Mutations in a nanobody designed against a Hyphomicrobiales oxidoreductase

The target is an NAD(P)-dependent oxidoreductase from Hyphomicrobiales, or possibly one domain of it.

Target sequence: MKIALVGATGKAGSRVLQELLGRRHTVTAIVRHPENVPAHERVTAKGTDGSQASLADAMKDHDAVVSSVRFVDLAPEVLVPAVQASGVKRYVVVGGAGSLLHPDGVQEVDHPDFPDFAKPNSRRGGDLLDLLKATTDLDWTFISPPRAFIAGERTGQFRYGKDHMLLTAEGKPTSISFEDFALALADEIEMPRYVRQRFTIGY

Starting nanobody (VHH) sequence: EVQLVESGGGLVQTGDSLRLSCAASGSIASKYPIAWFRQAPGKQRELVARVSSGGGTAYADFAKVRFTISRDTAKQTVYLQMSSLRPEDTAVYYCAVLYGTDDYWGQGTQVTVSS

Co-folded model of the target and the binder:
Amino acid sequence: MKIALVGATGKAGSRVLQELLGRRHTVTAIVRHPENVPAHERVTAKGTDGSQASLADAMKDHDAVVSSVRFVDLAPEVLVPAVQASGVKRYVVVGGAGSLLHPDGVQEVDHPDFPDFAKPNSRRGGDLLDLLKATTDLDWTFISPPRAFIAGERTGQFRYGKDHMLLTAEGKPTSISFEDFALALADEIEMPRYVRQRFTIGY
Amino acid sequence: EVQLVESGGGLVQTGDSLRLSCAASGSIASKYPIAWFRQAPGKQRELVARVSSGGGTAYADFAKVRFTISRDTAKQTVYLQMSSLRPEDTAVYYCAVLYGTDDYWGQGTQVTVSS
């Protein structure tokens, strides 16, 4: 498949790029600094200034768009219209954990113990999910990581959930590696199961 | 509000040991991954070691043998025990709380290893 990947050099985005290339997809890496994109025969690096027009132009003529960005650095109100303007219908998002529900029905971002430094980006991630839910013209999927989303190993062994956070046996929020997240995202690209839905993964 | 305060840096000799401390506010060290990173002049910041909320640890290859990360949840403090120090370990060492792409960094503590 031909994939347009926004944020290909970030923490999660770089693992998504590696997984897609390992599965022999062709990727257009859309980044601010294209010189930082690893060279590969199936990778085209494209720079962007982050404007809707620049993003939409880079996204056109692809089978799917994937974004892996900080939501305070590239606003949902720019991203969603850019995907719409590109004519690409399939949009898969490296989402955030902030809109996942605790057992008491409260979102992670609104929970009393949620750290202040993460609130701005986490709330913008929830705004992106809300914008996607309001669309009628995109086949979107929003993949929420759990609270602990860190570098690790590609194991292929993790659980799927929907709107509630996955919990450990001790009742605490679980984790996922960037590598296993990338695996789940690539699986969703190749065999869609959550079209116009949010899902989460975790150990 | 999150606060991370590093301490324990200084000037030491090749072969010396040093223990860095990261005091975390509230229950941060119990709930989130805490990592030590370092940045030498002109170089990119790099992971040294990480401890997860569940107690699992991970180390950069250069740190696996000589450095140990540990956590005291009662004190909400994360330690980096560094031994057999070398001049190439000279860097500012940062404690960080990790939340996806939203990392919170302390001010850093300078470690200088003389030959």
């Amino acid at each position: 498949m031909k994939i347009a990947l926004v944020g290909a050099t970030g923490k999660a985005g770089s693992r998504v790029l590696q997984e897609l290339l390992g599965r022999r997809h062709t990727v257009t890496a859309i980044v601010r600094h294209p010189e930082n994109v690893p060279a590969h025969e199936r990778v085209t690096a494209k720079g962007t200034d982050g404007s809707q027009a620049s993003l939409a132009d880079a996204m056109k003529d692809h089978d799917a768009v994937v974004s892996s960005v900080r939501f305070v650095d590239l606003a949902p109100e720019v991203l969603v219209p850019a995907v719409q303007a590109s004519g690409v219908k399939r949009y898969v998002v490296v989402g955030g954990a902030g809109s996942l529900l605790h057992p008491d029905g409260v979102q992670e971002v609104d929970h009393p113990d949620f750290p202040d430094f993460a609130k701005p980006n986490s709330r913008r991630g929830g705004d992106l999910l809300d914008l996607l839910k309001a669309t009628t013209d995109l086949d979107w999927t929003f993949i929420s990581p759990p609270r602990a989303f860190i570098a690790g190993e590609r194991t292929g062994q993790f659980r799927y959930g929907k709107d509630h956070m996955l919990l450990t046996a001790e009742g605490k929020p679980t984790s996922i590696s960037f590598e296993d997240f990338a695996l789940a995202l690539a699986d969703e690209i190749e065999m869609p199961r959550y079209v116009r839905q949010r899902f989460t993964i975790g150990y | 509000e999150v606060q991370l305060v590093e301490s324990g840096g200084g000037l030491v000799q090749t072969g010396d040991s040093l223990r860095l401390s990261c005091a975390a506010s509230g229950s941060i060290a119990s709930k989130y991954p805490i990592a030590w990173f370092r940045q030498a002049p002109g170089k990119q910041r790099e992971l040294v070691a990480r401890v997860s909320s569940g107690g699992g640890t991970a180390y950069a290859d250069f740190a696996k043998v000589r450095f140990t990360i540990s956590r005291d949840t009662a004190k909400q403090t994360v330690y980096l025990q560094m031994s057999s120090l070398r001049p190439e370990d000279t860097a500012v060492y940062y404690c960080a709380v990790l939340y996806g792409t939203d990392d919170y960094w302390g001010q850093g503590t300078q470690v200088t290893v003389s030959s």

The site centres on a loop and helix spanning target residues D113 to N121, including the nonpolar P115, F117 and A118. Basic K11, R70 and R147 lie nearby, as does a strand carrying I150. The binder approaches mainly through CDR1 and CDR3, and numbering is sequential along each chain. All structures and binding effects described here are computed, not measured. Each mutant is compared with the parent sequence, the best design up to that point.

With D102S in CDR3, the binder is predicted to bind worse. The aspartate forms a salt bridge with target R70 and a hydrogen bond with N121, whereas serine retains only the contacts with F117 and A118. Losing the charge pairing probably outweighs a new hydrogen bond from binder Y99 to target E108.

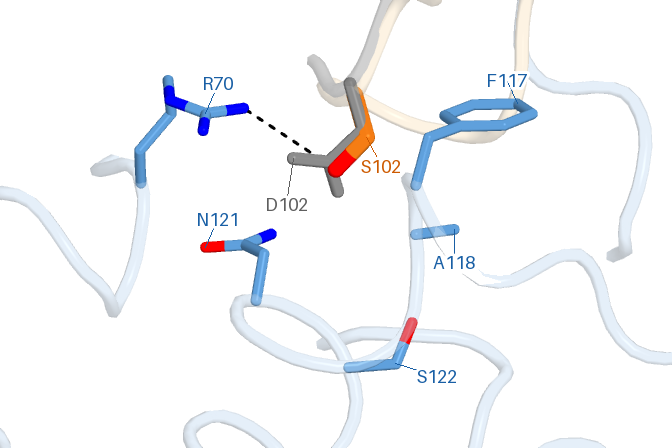
D102S near target R70, F117 and N121, with the old side chain gray, the new one orange and target residues blue. In every panel, a dashed line is a polar contact in that particular model; only those that persist from model to model count as bonds in the text.

Predicted binding by the mutant combining P33L in CDR1 and Y99F in CDR3 falls far below that of the parent sequence. The proline rests against target A148 and I150, and the tyrosine lies among F114, F117, A118 and R147. The mutant cannot be placed reliably on the target, and the effects of the larger leucine and the missing hydroxyl cannot be separated.

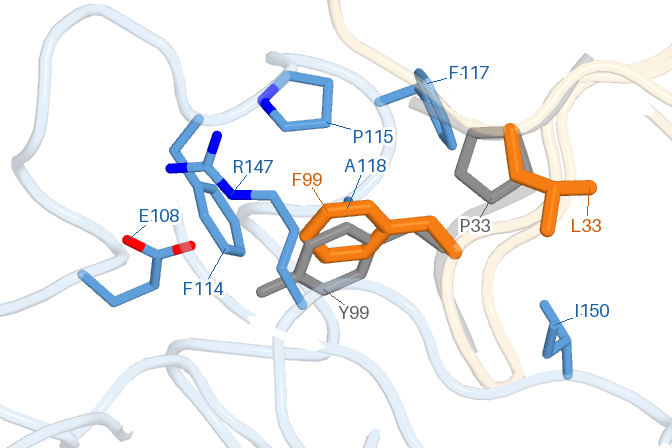
Y99F and P33L with target F114, F117, R147 and I150.

K31D in CDR1 together with Y99H is likely a setback, according to the prediction. Reversing the charge at position 31 replaces a salt bridge to target D113 with a like-charge approach, although the aspartate finds target K172. The smaller histidine keeps F114, F117 and A118 but loses R147. Either change could contribute.

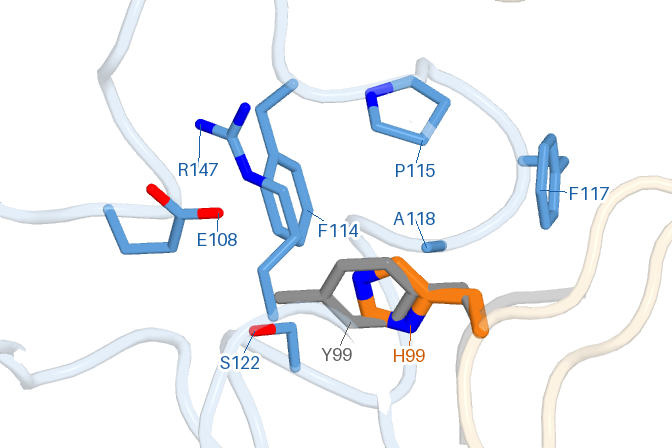
Y99H with target F114, F117, A118 and R147.

As for Y32Q in CDR1, the binder ends up with much weaker predicted binding. The tyrosine hydrogen-bonds to the backbone of target D113 and lies against P115 and R147. No dependable complex emerges with glutamine, which suggests that a flexible polar side chain cannot stand in for the broad ring.

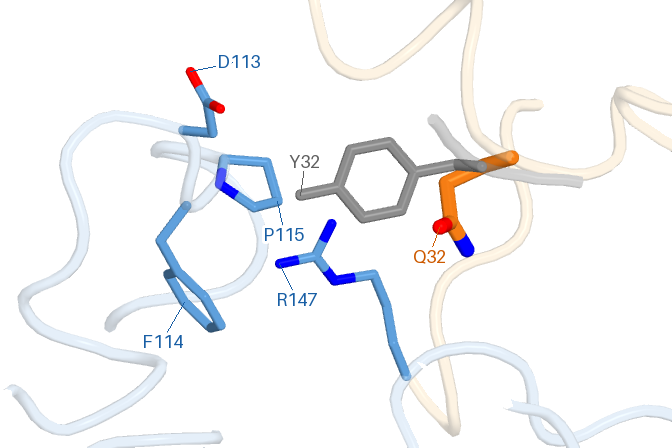
Y32Q with target D113, P115 and R147.

Computed binding by the CDR3 mutant G100V/D103E trails that of the parent sequence by a wide margin. The glycine only grazes target K11 and F149, while D103 forms a salt bridge with K11. The mutant has no well-defined position. A branched valine might strain the loop, or the longer glutamate might misplace its charge, but neither is tested alone.

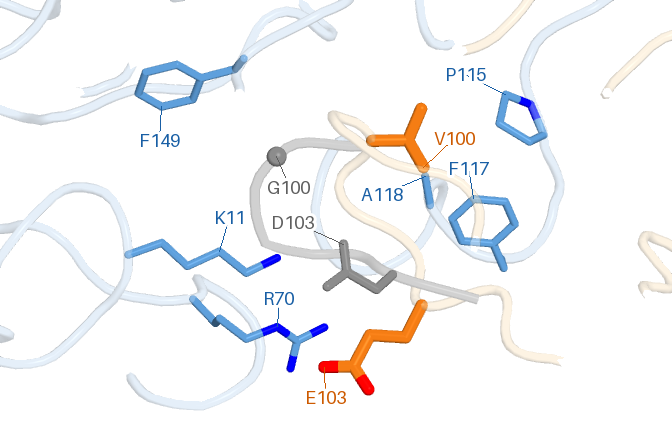
G100V and D103E laid onto the earlier design's pose, near target K11, R70 and F149.

Y32N with D102F is predicted to be a large setback. The pair removes both the ring that meets target P115 and R147 and the carboxylate that pairs with R70, and the model finds no convincing binding mode. Both losses are plausible causes, given the earlier single mutations at these positions.

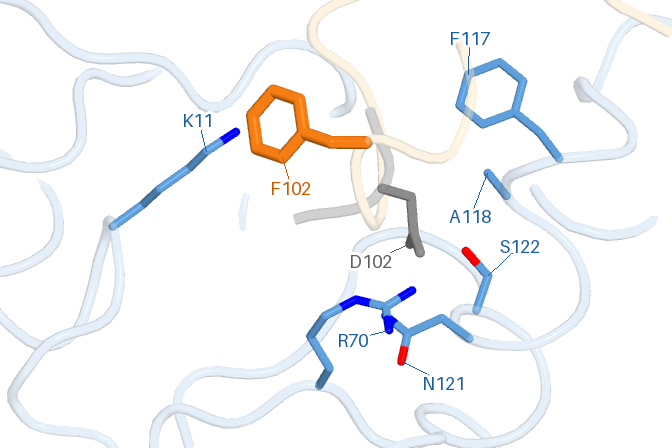
D102F laid onto the earlier design's pose, near target R70, F117 and N121.

With Y32Q and D102L, the binder is expected to bind far worse. Leucine cannot reproduce the aspartate's polar bonds to target R70 and N121, and the placement is again uncertain. Because Y32Q causes a large loss on its own, this mutant says little about the leucine.

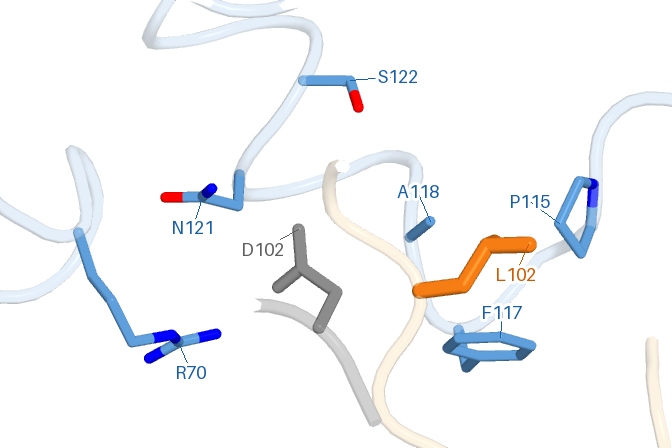
D102L laid onto the earlier design's pose, near target R70, A118 and N121.

Modelled binding by the CDR3 mutant G100E/T101A surpasses that of the parent sequence. Where glycine made little contact, glutamate lies against target G96 and A97 and hydrogen-bonds to the A97 backbone, while its main chain bonds to that of R147. Position 101 leaves target R70, instead touching F178 and making a backbone hydrogen bond to K11. Binder Y99 gains a hydrogen bond to E108, although Y32 loses its bond to D113, and Y99 and D102 lose contact with F117. The loop appears to reseat with better anchoring, a gain that belongs to the pair. This mutant becomes the parent sequence.

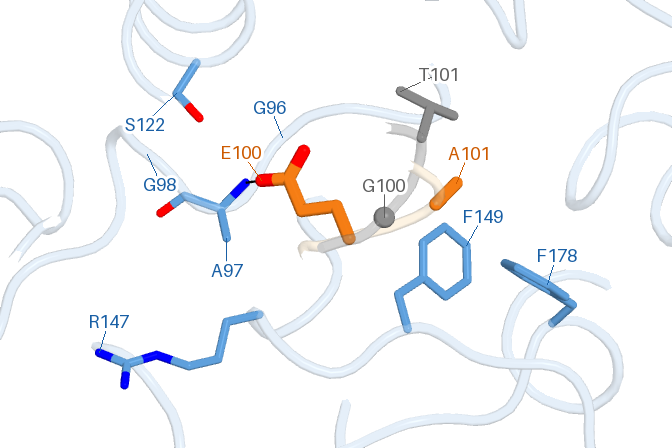
G100E and T101A with target G96, A97, R147 and F178.

V97T in CDR3 is likely a step back in predicted binding. Both side chains touch target F117, but threonine replaces a methyl group with a hydroxyl, which presumably suits the aromatic surface less well. The hydrogen bond from binder R50 in CDR2 to the backbone of target A151 also disappears.

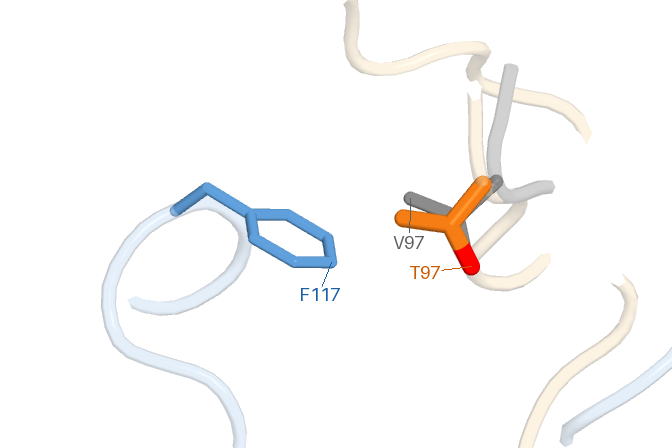
V97T beside target F117.

As for Y104I in CDR3, predicted binding ends up far weaker. The tyrosine covers target F117 and A118, and with isoleucine no credible complex is obtained. A shorter, branched side chain probably cannot supply the flat surface that meets the phenylalanine.

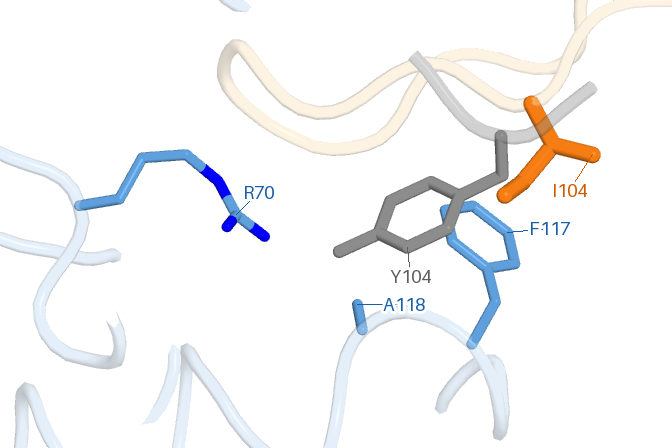
Y104I with target R70, F117 and A118.

Predicted binding by the P33L mutant exceeds that of the parent sequence. In this background the proline only brushes target A148, whereas leucine reaches I150, a plausible hydrophobic gain. Binder E1 and V2 newly engage target D116, and S27 hydrogen-bonds to D113, though the R50 bond to A151 and the D103 salt bridge to K11 are lost. The earlier loss with P33L/Y99F may therefore reflect Y99F or the different CDR3 of that time. P33L is carried forward into the parent sequence.

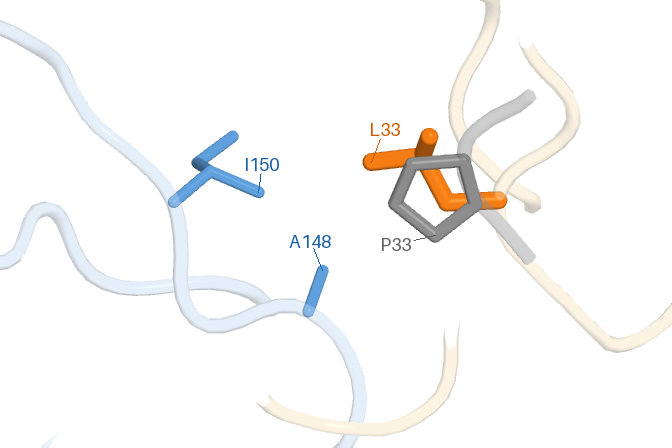
P33L with target A148 and I150.

S27N with K31R, both in CDR1, is computed to be a setback. Arginine preserves the lysine's salt bridge to target D113 and backbone hydrogen bond to R147, but asparagine loses the serine's hydrogen bond to D113. Binder E1 and V2 also let go of D116, so the larger side chains may shift this edge of the interface.

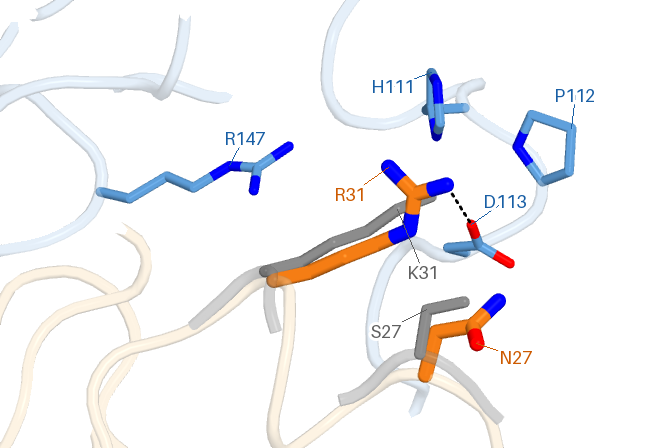
K31R and S27N with target P112, D113 and R147.

With Y32F and Y99K, the binder is predicted to bind much worse. Phenylalanine lacks the hydroxyl available to bond with the target D113 backbone. Lysine could in principle pair with E108, but it removes a ring now surrounded by F114, P115, F117, A118 and R147. The mutant has no reliable placement, leaving each mutation's share unknown.

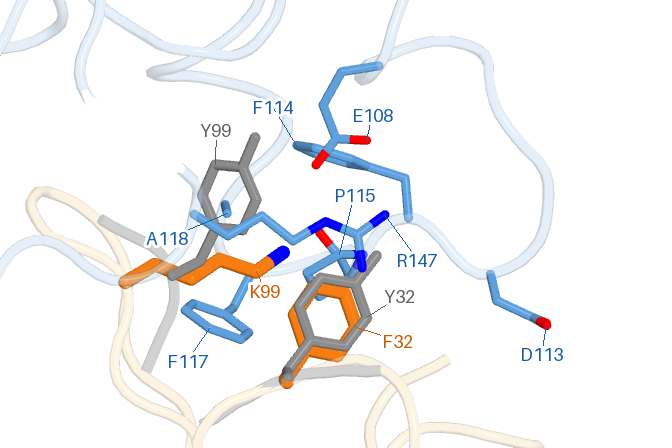
Y99K and Y32F laid onto the earlier design's pose, near target E108, D113, F117 and R147.

Computed binding by the mutant carrying K31D and the CDR3 mutation L98V resembles that of the parent sequence. Position 31 trades its salt bridge with target D113 for one with K172 and keeps its backbone bond to R147. Position 98 stays marginal with either side chain. New hydrogen bonds from binder R50 and E100 may offset those lost by V2 and Y32. The parent sequence is retained.

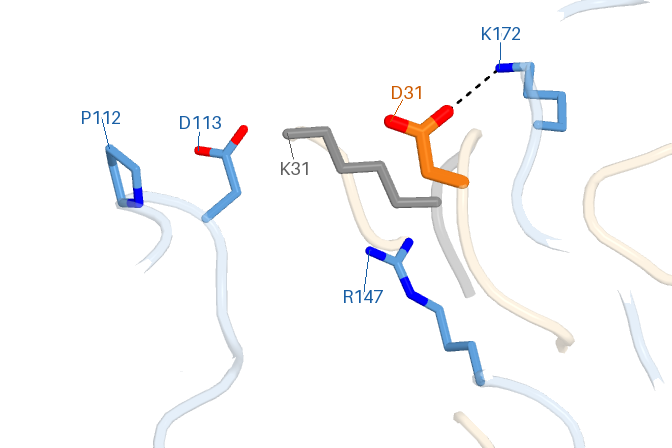
K31D with target D113, R147 and K172.

S30Q with K31Y in CDR1 is expected to be a step back. Position 30 scarcely reaches target K172 before or after. Tyrosine touches D113 and keeps the backbone bond to R147, but it cannot form a salt bridge. That loss, along with binder E1 and V2 withdrawing from target D116 and P115, may explain the decline.

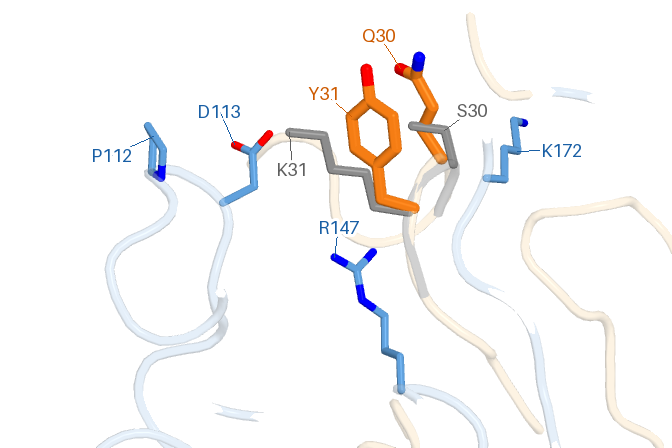
K31Y and S30Q with target D113, R147 and K172.

As for L98Y with E100K, the binder ends up far weaker in the prediction. Tyrosine adds bulk where leucine only skims target F117 and I150. Lysine reverses the charge of a glutamate fitted against G96, A97 and P145, and cannot accept a hydrogen bond from the A97 backbone. Either could account for the lack of a well-defined complex.

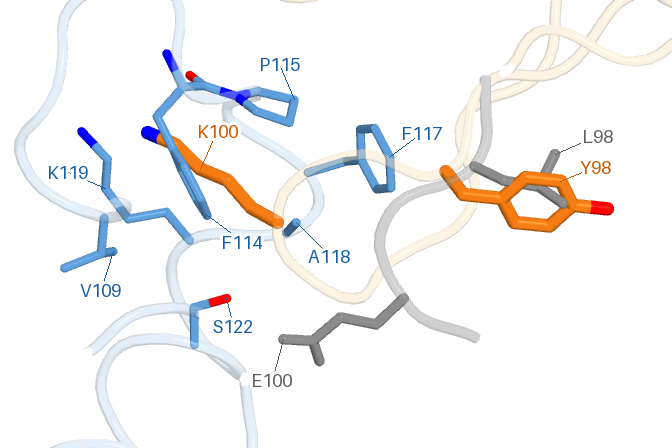
E100K and L98Y laid onto the earlier design's pose, near target F114, F117 and K119.

Modelled binding by the Y32I mutant lags far behind that of the parent sequence. Isoleucine still touches target P115 but loses the R147 contact and the hydrogen bond to the D113 backbone. Together with Y32Q, this suggests that neither a nonpolar nor a polar side chain is enough without the tyrosine's shape and reach.

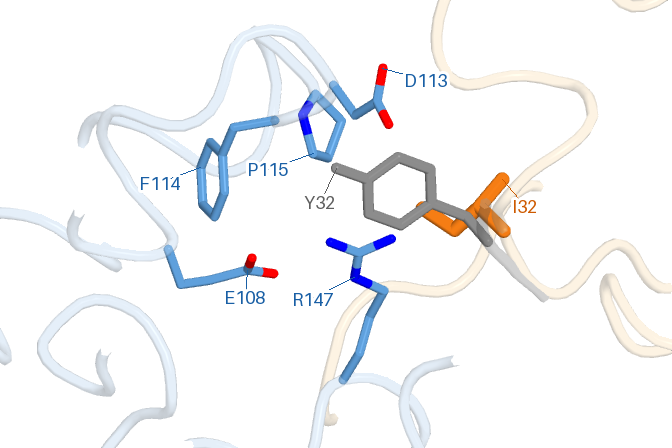
Y32I with target D113, P115 and R147.

A29L with K31R in CDR1 is likely a setback, by the prediction. Position 29 has no persistent target contact in either form, and arginine keeps the lysine's bonds to D113 and R147. These local contacts do not explain the decline, but binder E1 and V2 again lose their hold on target D116, as in the other K31R mutant.

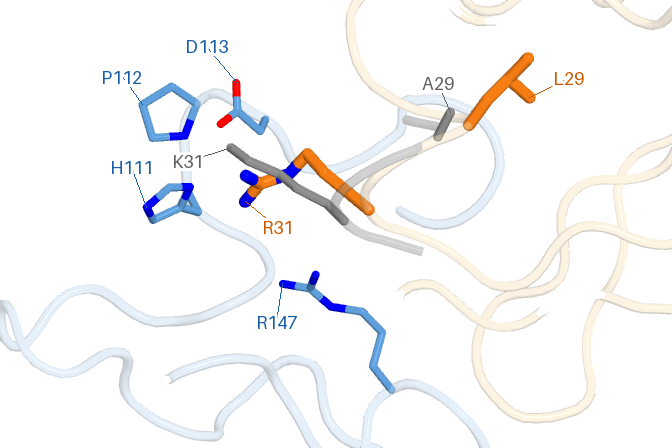
K31R and A29L with target P112, D113 and R147.

The best design overall carries P33L, G100E and T101A. It is predicted to bind far better than the starting nanobody, with moderate confidence in the modelled interface.

Final sequence: EVQLVESGGGLVQTGDSLRLSCAASGSIASKYLIAWFRQAPGKQRELVARVSSGGGTAYADFAKVRFTISRDTAKQTVYLQMSSLRPEDTAVYYCAVLYEADDYWGQGTQVTVSS

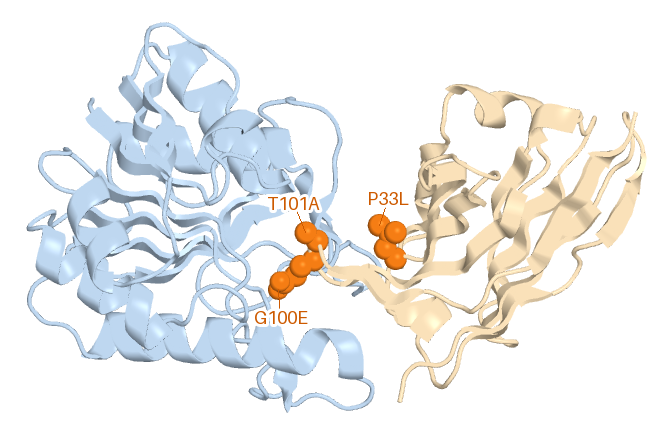
The final complex, with the target pale blue, the binder pale orange and side chains that differ from the start as orange spheres.

For this target, the predictions favor aromatic and nonpolar cover of the surface around P115 and F117. Single mutations support tyrosine at binder positions 32 and 104 and valine at 97. Y99 is also central, joining ring contacts to a hydrogen bond with target E108, although it is only ever changed alongside another residue. Leucine at 33 is favored against target I150, at least with glutamate at 100 and alanine at 101. That pair anchors CDR3 to the target backbone at A97 and R147 and reaches F178.

Among the charged positions, the predictions favor aspartate at binder 102, opposite target R70. Lysine at 31 pairs with target D113, though aspartate can be tolerated there, apparently by turning to K172. The changes to avoid are removing the interface tyrosines, placing a polar group at 97 and neutralizing 102. Double mutants that enlarge CDR1 residues among positions 27 to 31 also fare worse, each with a loss of contact between the binder's N-terminus and target D116.